Changing a minibinder against a DUF4406 domain-containing protein

The target is a DUF4406 domain-containing protein from Flavobacterium.

Target sequence: MKSTIHENQSLNKSMSKKIYIAGKITNEPFHHVVIKFKEAQTTIEKLGFEVVNPIVVVNNSTEPWESAMKTCLKAMLDCDGIVILPCWQLSRGAQIERQLAEDLDMMIFNYDSFGLKVLKARLCNNSQPLIQ

Starting binder: MESREERLERLYRKFGRGELTPRDMMELLDLIDEMGLERAPEAMDRLERGEELGPEDPGYRTQAVVFRSPENRARQREILRDYQRAREAAEAA

All structures and effects here are computed, and none has been confirmed by experiment.

Problem: The reference, or best design so far, is initially the starting binder. Its Glu78, in helix 5, rests against target His31. What happens with threonine in place of Glu78?

Solution: The change is expected to reduce affinity. Thr78 makes no lasting target contact, and binder Ile79 also leaves His31. Threonine is probably too short to reach the ring.

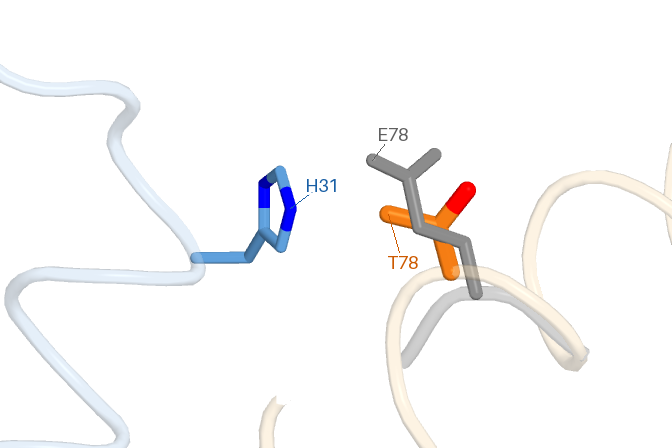
Threonine in place of Glu78 near target His31, with the old side chain gray, the new one orange and target residues blue. Dashes in these pictures mark polar contacts in a single prediction; some don't hold up in repeat predictions, and the text doesn't count them.

Problem: This round puts glutamate in place of Val65, in helix 4, and alanine in place of Ile79, in helix 5. Val65 has no regular target contact, while Ile79 lies against target His31. How does the pair fare?

Solution: Affinity is expected to fall sharply, and no reliable binding arrangement emerges. Less nonpolar surface against His31 could be responsible, as could the new charge in helix 4.

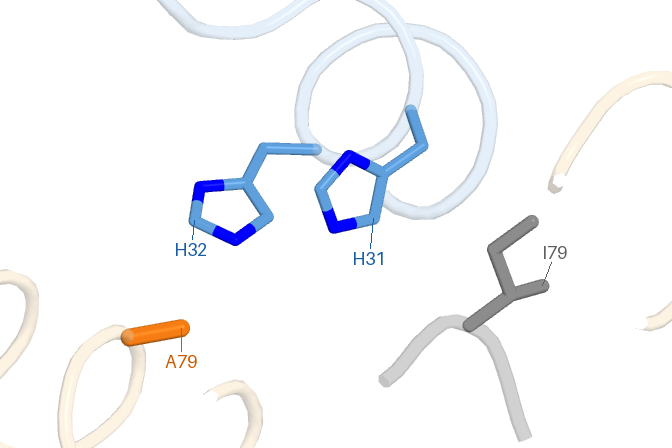
Alanine in place of Ile79, overlaid on the reference pose, with target His31 and His32.

Problem: Binder Leu29, in helix 2, leans on target Ile35 and Lys38. What follows from asparagine in place of Leu29?

Solution: A large reduction in affinity is expected, with the binder's position left uncertain. A polar amide likely suits Ile35 and the hydrocarbon stem of Lys38 poorly.

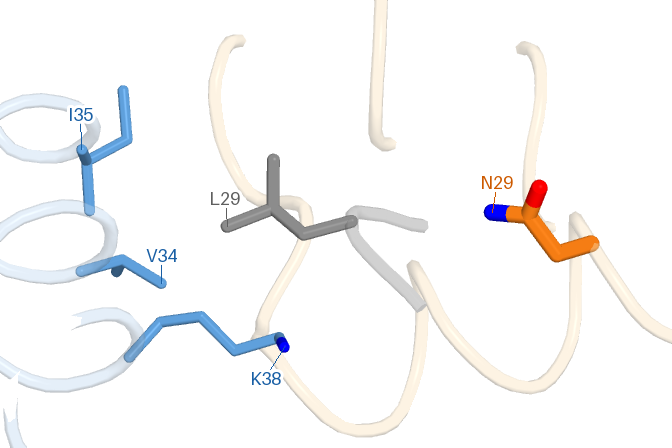
Asparagine in place of Leu29, overlaid on the reference pose, with target Val34, Ile35 and Lys38.

Problem: Binder Tyr83, in helix 5, sits against target Ile35. What about arginine in place of Tyr83?

Solution: Arginine is expected to reduce affinity greatly, and the complex cannot be modelled with confidence. A flexible, charged chain probably covers Ile35 less well than a ring, and target Lys38 may repel it.

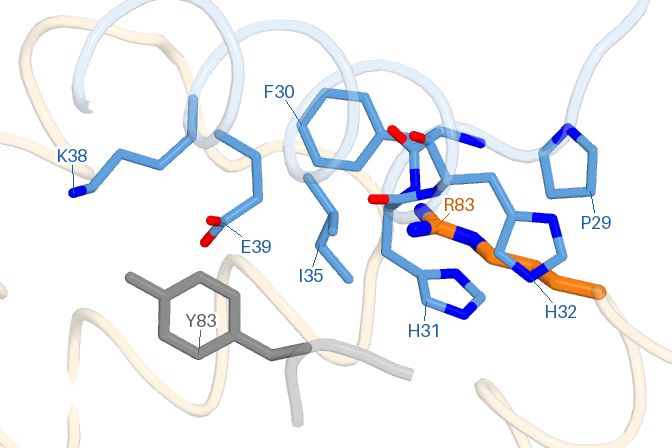
Arginine in place of Tyr83, overlaid on the reference pose, with target residues including Ile35, Lys38 and Glu39.

Problem: Binder Arg23, in helix 2, lies along target Val56 and Asn59. It hydrogen-bonds to the Val56 backbone, and its own backbone bonds to Asn59. Ala86, in helix 5, grazes target Ile35 and Glu39. What results from serine in place of Arg23 and tyrosine in place of Ala86?

Solution: Together they are expected to reduce affinity. Ser23 hydrogen-bonds to Asn59 but misses Val56, and binder Met26 loses target Val34. Tyr86 meets target Ile35, Lys36 and Glu39, apparently without making up the difference.

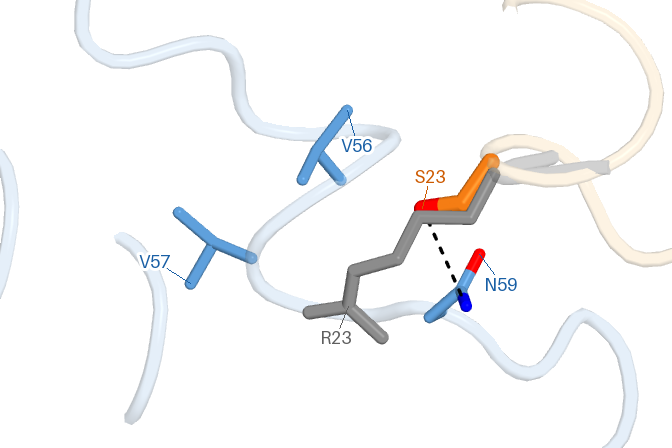
Serine in place of Arg23, with target Val56, Val57 and Asn59.

Problem: Binder Arg87, in helix 5, only brushes target Glu39. What is the effect of alanine in place of Arg87?

Solution: The expected loss of affinity is large, and no dependable pose is found. So faint a contact hardly explains this, though longer-range attraction to Glu39 may matter.

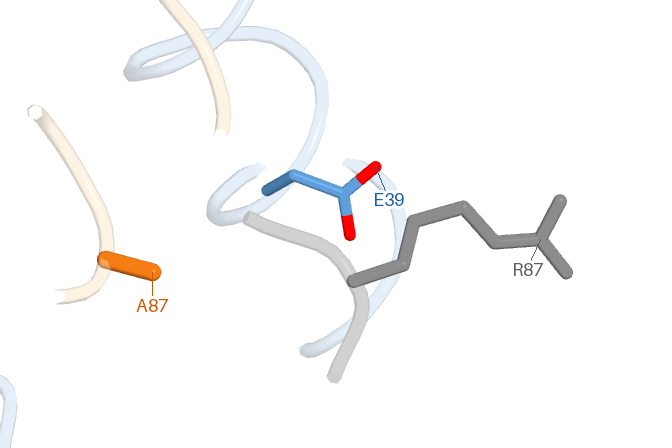
Alanine in place of Arg87, overlaid on the reference pose, with target Glu39.

Problem: Binder Leu20, in a loop, skims target Phe30, and Asp30, in helix 2, forms a salt bridge with target Lys38. What comes of proline in place of Leu20 and leucine in place of Asp30?

Solution: The pair is expected to reduce affinity steeply. The binder shifts, with Pro20 against Phe30 and Leu30 against target Lys38 and Gln41. Binder Arg23 and Met26 gain contacts, but Thr21 and Pro22 leave target Asn59. The missing salt bridge and a stiffened loop are both plausible causes.

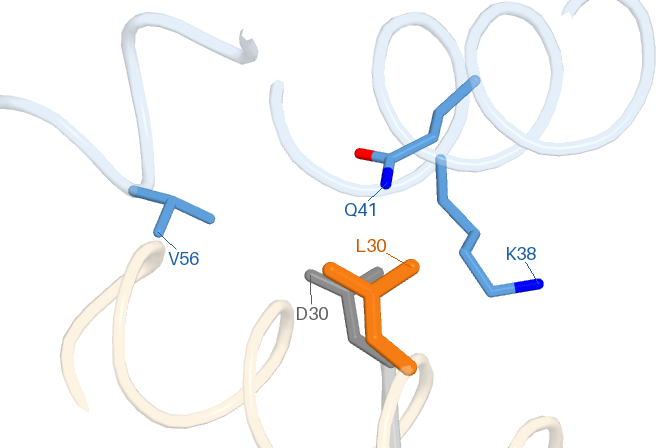
Leucine in place of Asp30, with the old binder overlaid on the new pose, near target Lys38, Gln41 and Val56.

Problem: Binder Arg23 engages target Val56 and Asn59. How does glycine in place of Arg23 compare?

Solution: Reduced affinity is expected. Only the backbone hydrogen bond to Asn59 survives, suggesting that the side chain's reach to Val56 is useful.

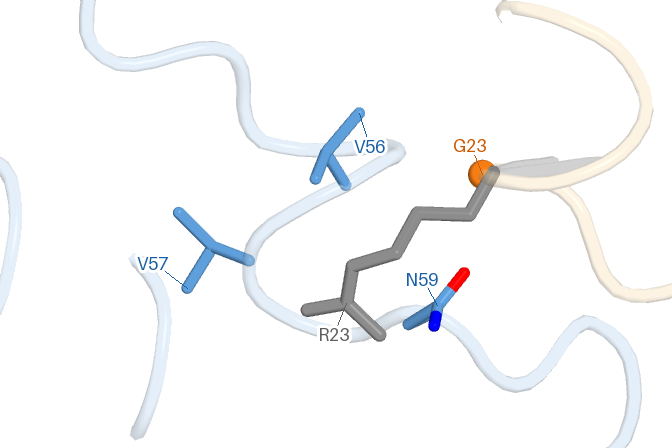
Glycine in place of Arg23, with target Val56, Val57 and Asn59.

Problem: In helix 5, Ala86 lightly touches target Ile35 and Glu39, and Ala90 grazes Glu39. What happens with glutamate in place of both Ala86 and Ala90?

Solution: These changes are expected to reduce affinity. Neither glutamate settles on the target, binder Thr21 loses its bond to Asn59, and binder Asp82 no longer rests on His31. Repulsion from Glu39 is a likely reason.

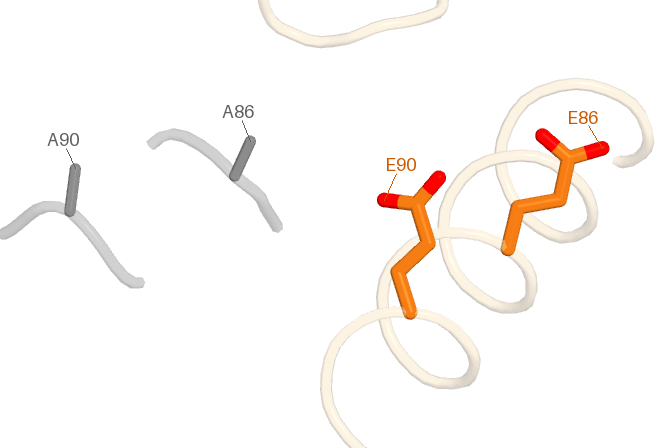
Glutamates in place of Ala86 and Ala90, with the old binder overlaid on the new pose and no target residue close enough to draw.

Problem: The binder's loop residue Leu20 just reaches target Phe30. What does glutamine in place of Leu20 do?

Solution: Affinity is expected to drop. Gln20 stays clear of the target, although binder Pro22 picks up target Asn60. Leucine may help by supporting the loop or by its light nonpolar contact.

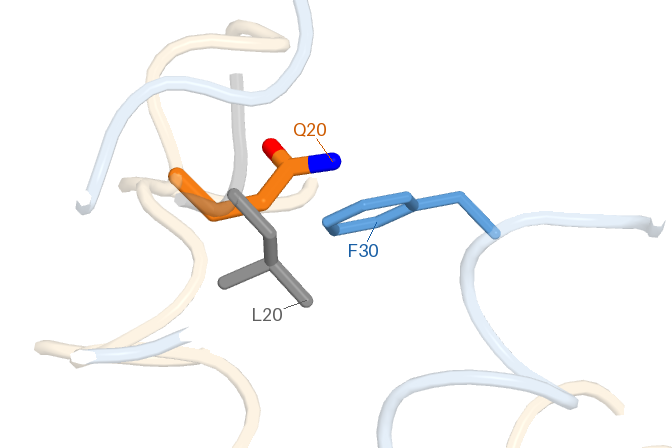
Glutamine in place of Leu20, with target Phe30.

Problem: Binder Arg23 hydrogen-bonds to the backbone of target Val56 and lies beside Asn59. What about glutamine in place of Arg23?

Solution: This is expected to reduce affinity severely. Gln23 keeps only its backbone bond to Asn59. Binder Tyr83 gains a hydrogen bond to Glu39, but Thr21 loses Asn59 and Ile79 loses His31. These wider losses may explain why glutamine fares worse than glycine.

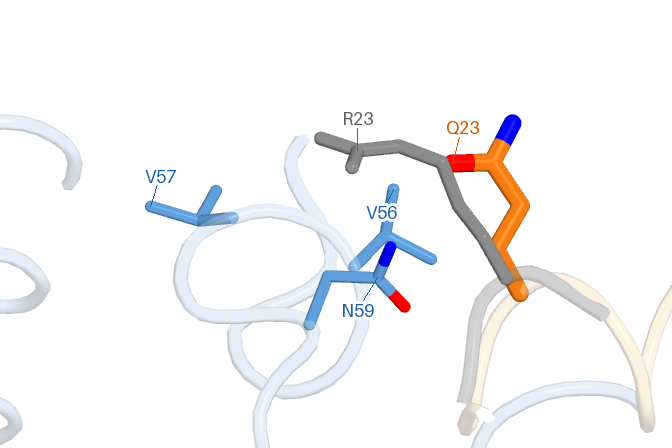
Glutamine in place of Arg23, with target Val56, Val57 and Asn59.

Problem: Binder Pro22, early in helix 2, nestles against target Phe30, Ile55 and Asn59. How does valine in place of Pro22 perform?

Solution: Valine is expected to reduce affinity. It touches target Phe30, Val34 and Ile55, and binder Met25 gains Ile35. However, binder Thr21 and Arg23 lose their hydrogen bonds to Asn59, and Asp33 loses its salt bridge to Lys38. Proline's rigid ring probably keeps its neighbours aligned.

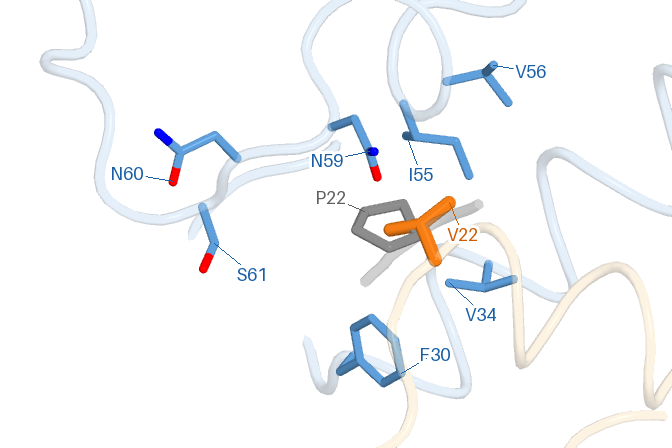
Valine in place of Pro22, with target residues including Phe30, Val34, Ile55 and Asn59.

Problem: Arg4 and Gly16, in helix 1, have no regular target contact. What follows from lysine in place of Arg4 and alanine in place of Gly16?

Solution: The pair is expected to enhance affinity, and this design becomes the reference. Neither new residue engages the target, so their contacts offer no explanation. Alanine may steady the helix, but neither change is tested alone.

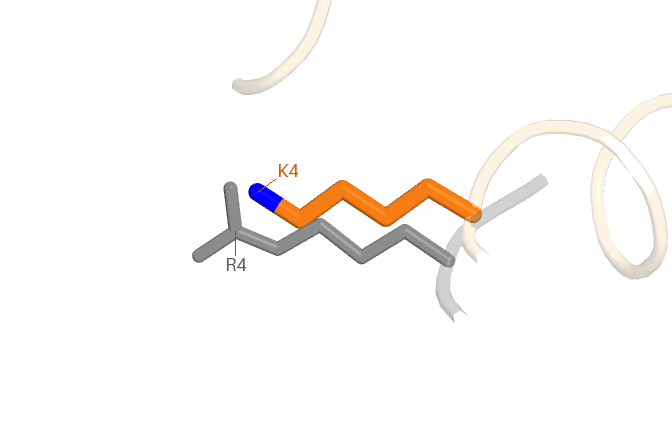
Lysine in place of Arg4, with no target residue close enough to draw.

Problem: Binder Leu20 brushes target Phe30, and Leu29 covers target Ile35 and Lys38. What results from phenylalanine in place of Leu20 and threonine in place of Leu29?

Solution: A steep reduction in affinity is expected. The binder moves, bringing Phe20 against Phe30, while Thr29 trades Ile35 for Val34. Despite new contacts elsewhere, binder Pro22 leaves Asn59, Arg23 loses its bond there, and Asp33 loses its salt bridge. A smaller residue at 29, a bulkier one at 20, or both may unsettle helix 2.

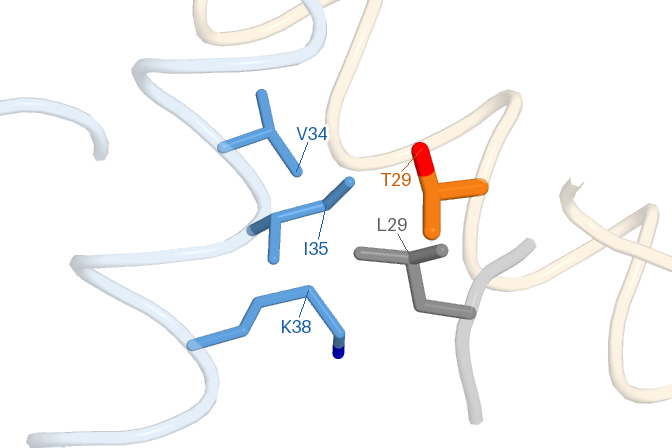
Threonine in place of Leu29, with target Val34, Ile35 and Lys38.

Problem: In the current reference, binder Arg23 bonds to target Val56 and Asn59, while Tyr83 lies on Ile35 and Lys38 and hydrogen-bonds to the latter. What happens with valine in place of Arg23 and isoleucine in place of Tyr83?

Solution: Affinity is expected to be much reduced. Val23 touches Val56 and Asn59, and Ile83 touches Ile35, but neither side chain can hydrogen-bond. Binder Ala86 gains His32, while Glu78 and Ile79 leave His31 and Asp33's salt bridge breaks. Nonpolar contact alone seems insufficient at one or both positions.

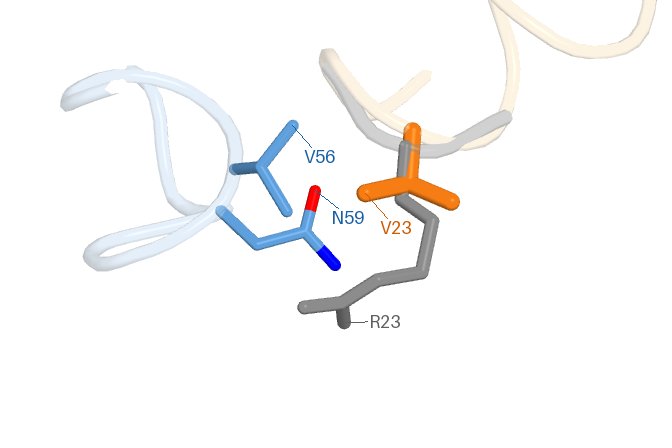
Valine in place of Arg23, with target Val56 and Asn59.

Problem: Neither Ala43, in helix 3, nor Ala89, in helix 5, holds a target contact. What about glycine in place of Ala43 and glutamate in place of Ala89?

Solution: The two are expected to reduce affinity considerably, though both stay off the target. Gains elsewhere include a salt bridge from binder Arg39 to target Glu39, but Asp33 parts from Lys38, and Glu78 and Ile79 from His31. The cause seems indirect, perhaps a looser helix 3 or the added charge.

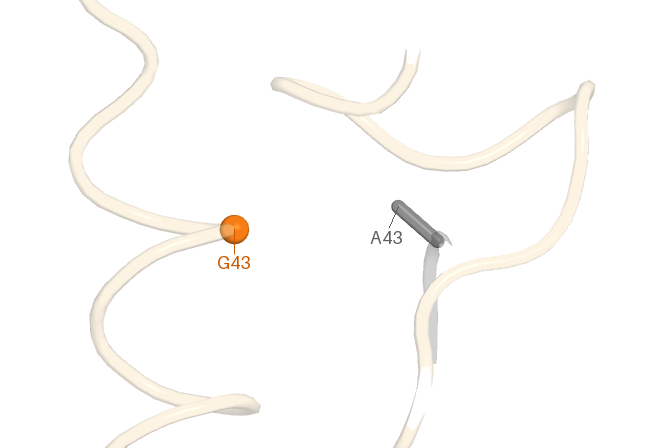
Glycine in place of Ala43, with the old binder overlaid on the new pose and no target residue close enough to draw.

Problem: Binder Leu29 rests on target Ile35 and Lys38, and Ala86 skims Ile35 and Glu39. How do arginine in place of Leu29 and valine in place of Ala86 fare?

Solution: They are expected to reduce affinity heavily, leaving no trustworthy pose. Positive charge beside Lys38 is a plausible cause, though valine may contribute.

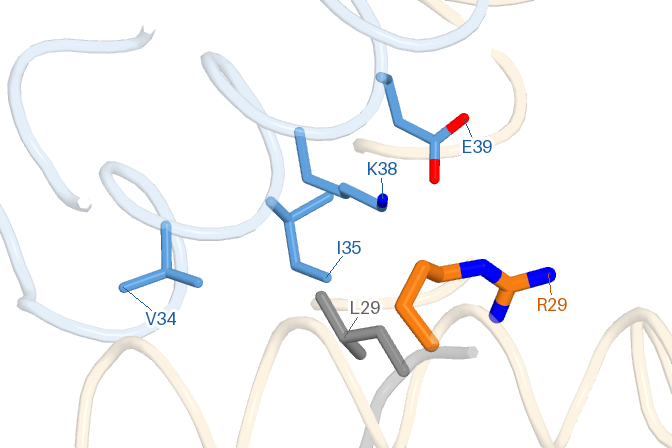
Arginine in place of Leu29, with target Val34, Ile35, Lys38 and Glu39.

Problem: Binder Pro41, in helix 3, makes no lasting target contact. What is the effect of leucine in place of Pro41?

Solution: Leucine is expected to enhance affinity, and the change joins the reference. Leu41 does not engage the target either, so any benefit is probably indirect, perhaps through better packing within the binder.

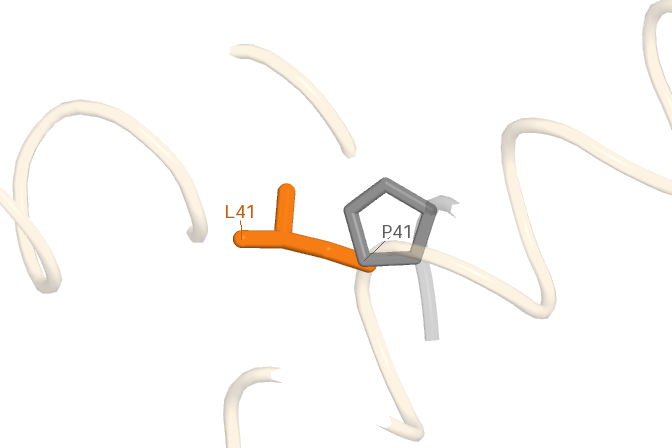
Leucine in place of Pro41, with no target residue close enough to draw.

Problem: Binder Tyr83 covers target Ile35 and hydrogen-bonds to Lys38. What does arginine in place of Tyr83 do in this reference?

Solution: Again, a large reduction in affinity is expected. The binder adopts a different pose in which Arg83 holds no target contact, consistent with the ring helping to seat helix 5.

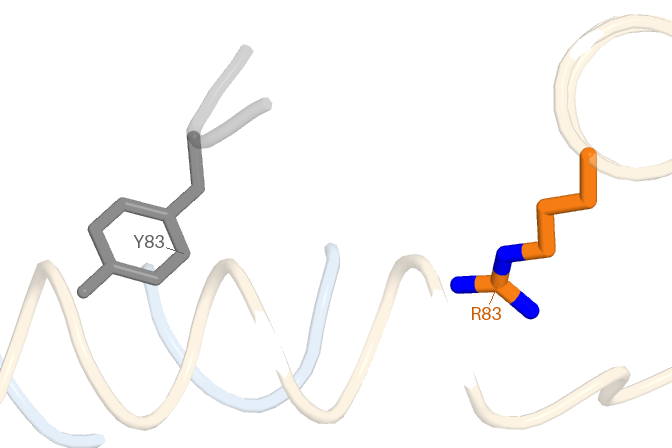
Arginine in place of Tyr83, with the old binder overlaid on the new pose and no target residue close enough to draw.

The best design overall carries Lys4, Ala16 and Leu41. It has a confidently modelled interface and is expected to have much higher affinity than the starting binder.

Final binder: MESKEERLERLYRKFARGELTPRDMMELLDLIDEMGLERALEAMDRLERGEELGPEDPGYRTQAVVFRSPENRARQREILRDYQRAREAAEAA

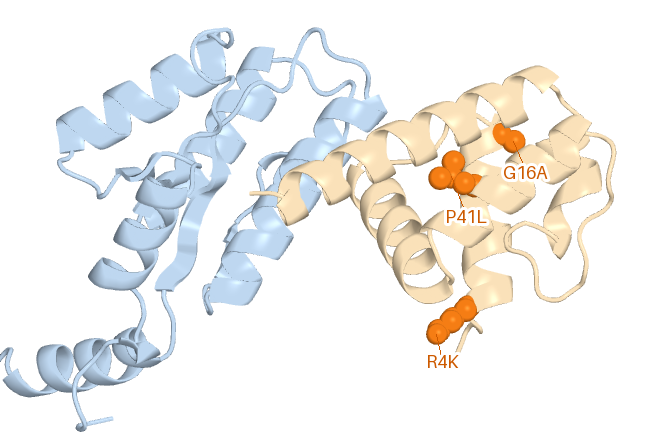
The final complex, with the target pale blue, the binder pale orange and side chains that differ from the start as orange spheres.

The predictions favor a binder that covers the target's nonpolar Phe30, Val34, Ile35, Ile55 and Val56 and supplies polar partners around them. In helix 2, that means a rigid Pro22, hydrophobic Met25, Met26 and Leu29, and acidic Asp30 and Asp33 facing target Lys38. Binder Thr21 bonds to target Asn59, and Arg23 reaches the Val56 backbone. In helix 5, Glu78 and Ile79 rest on target His31, Asp82 hydrogen-bonds to His31 and His32, and aromatic Tyr83 spans Ile35 and Lys38. Met25, Met26, Thr21, Asp33 and Asp82 are never changed, so their roles rest on modelled contacts alone.

The predictions also favor keeping binder Leu20 and Arg87, despite their faint contacts. They disfavor shorter side chains at 23 and 78, polar or charged ones at 29, arginine at 83, and added acids near target Glu39. The predicted gains come from helices 1 and 3, through changes that leave the contacting residues intact.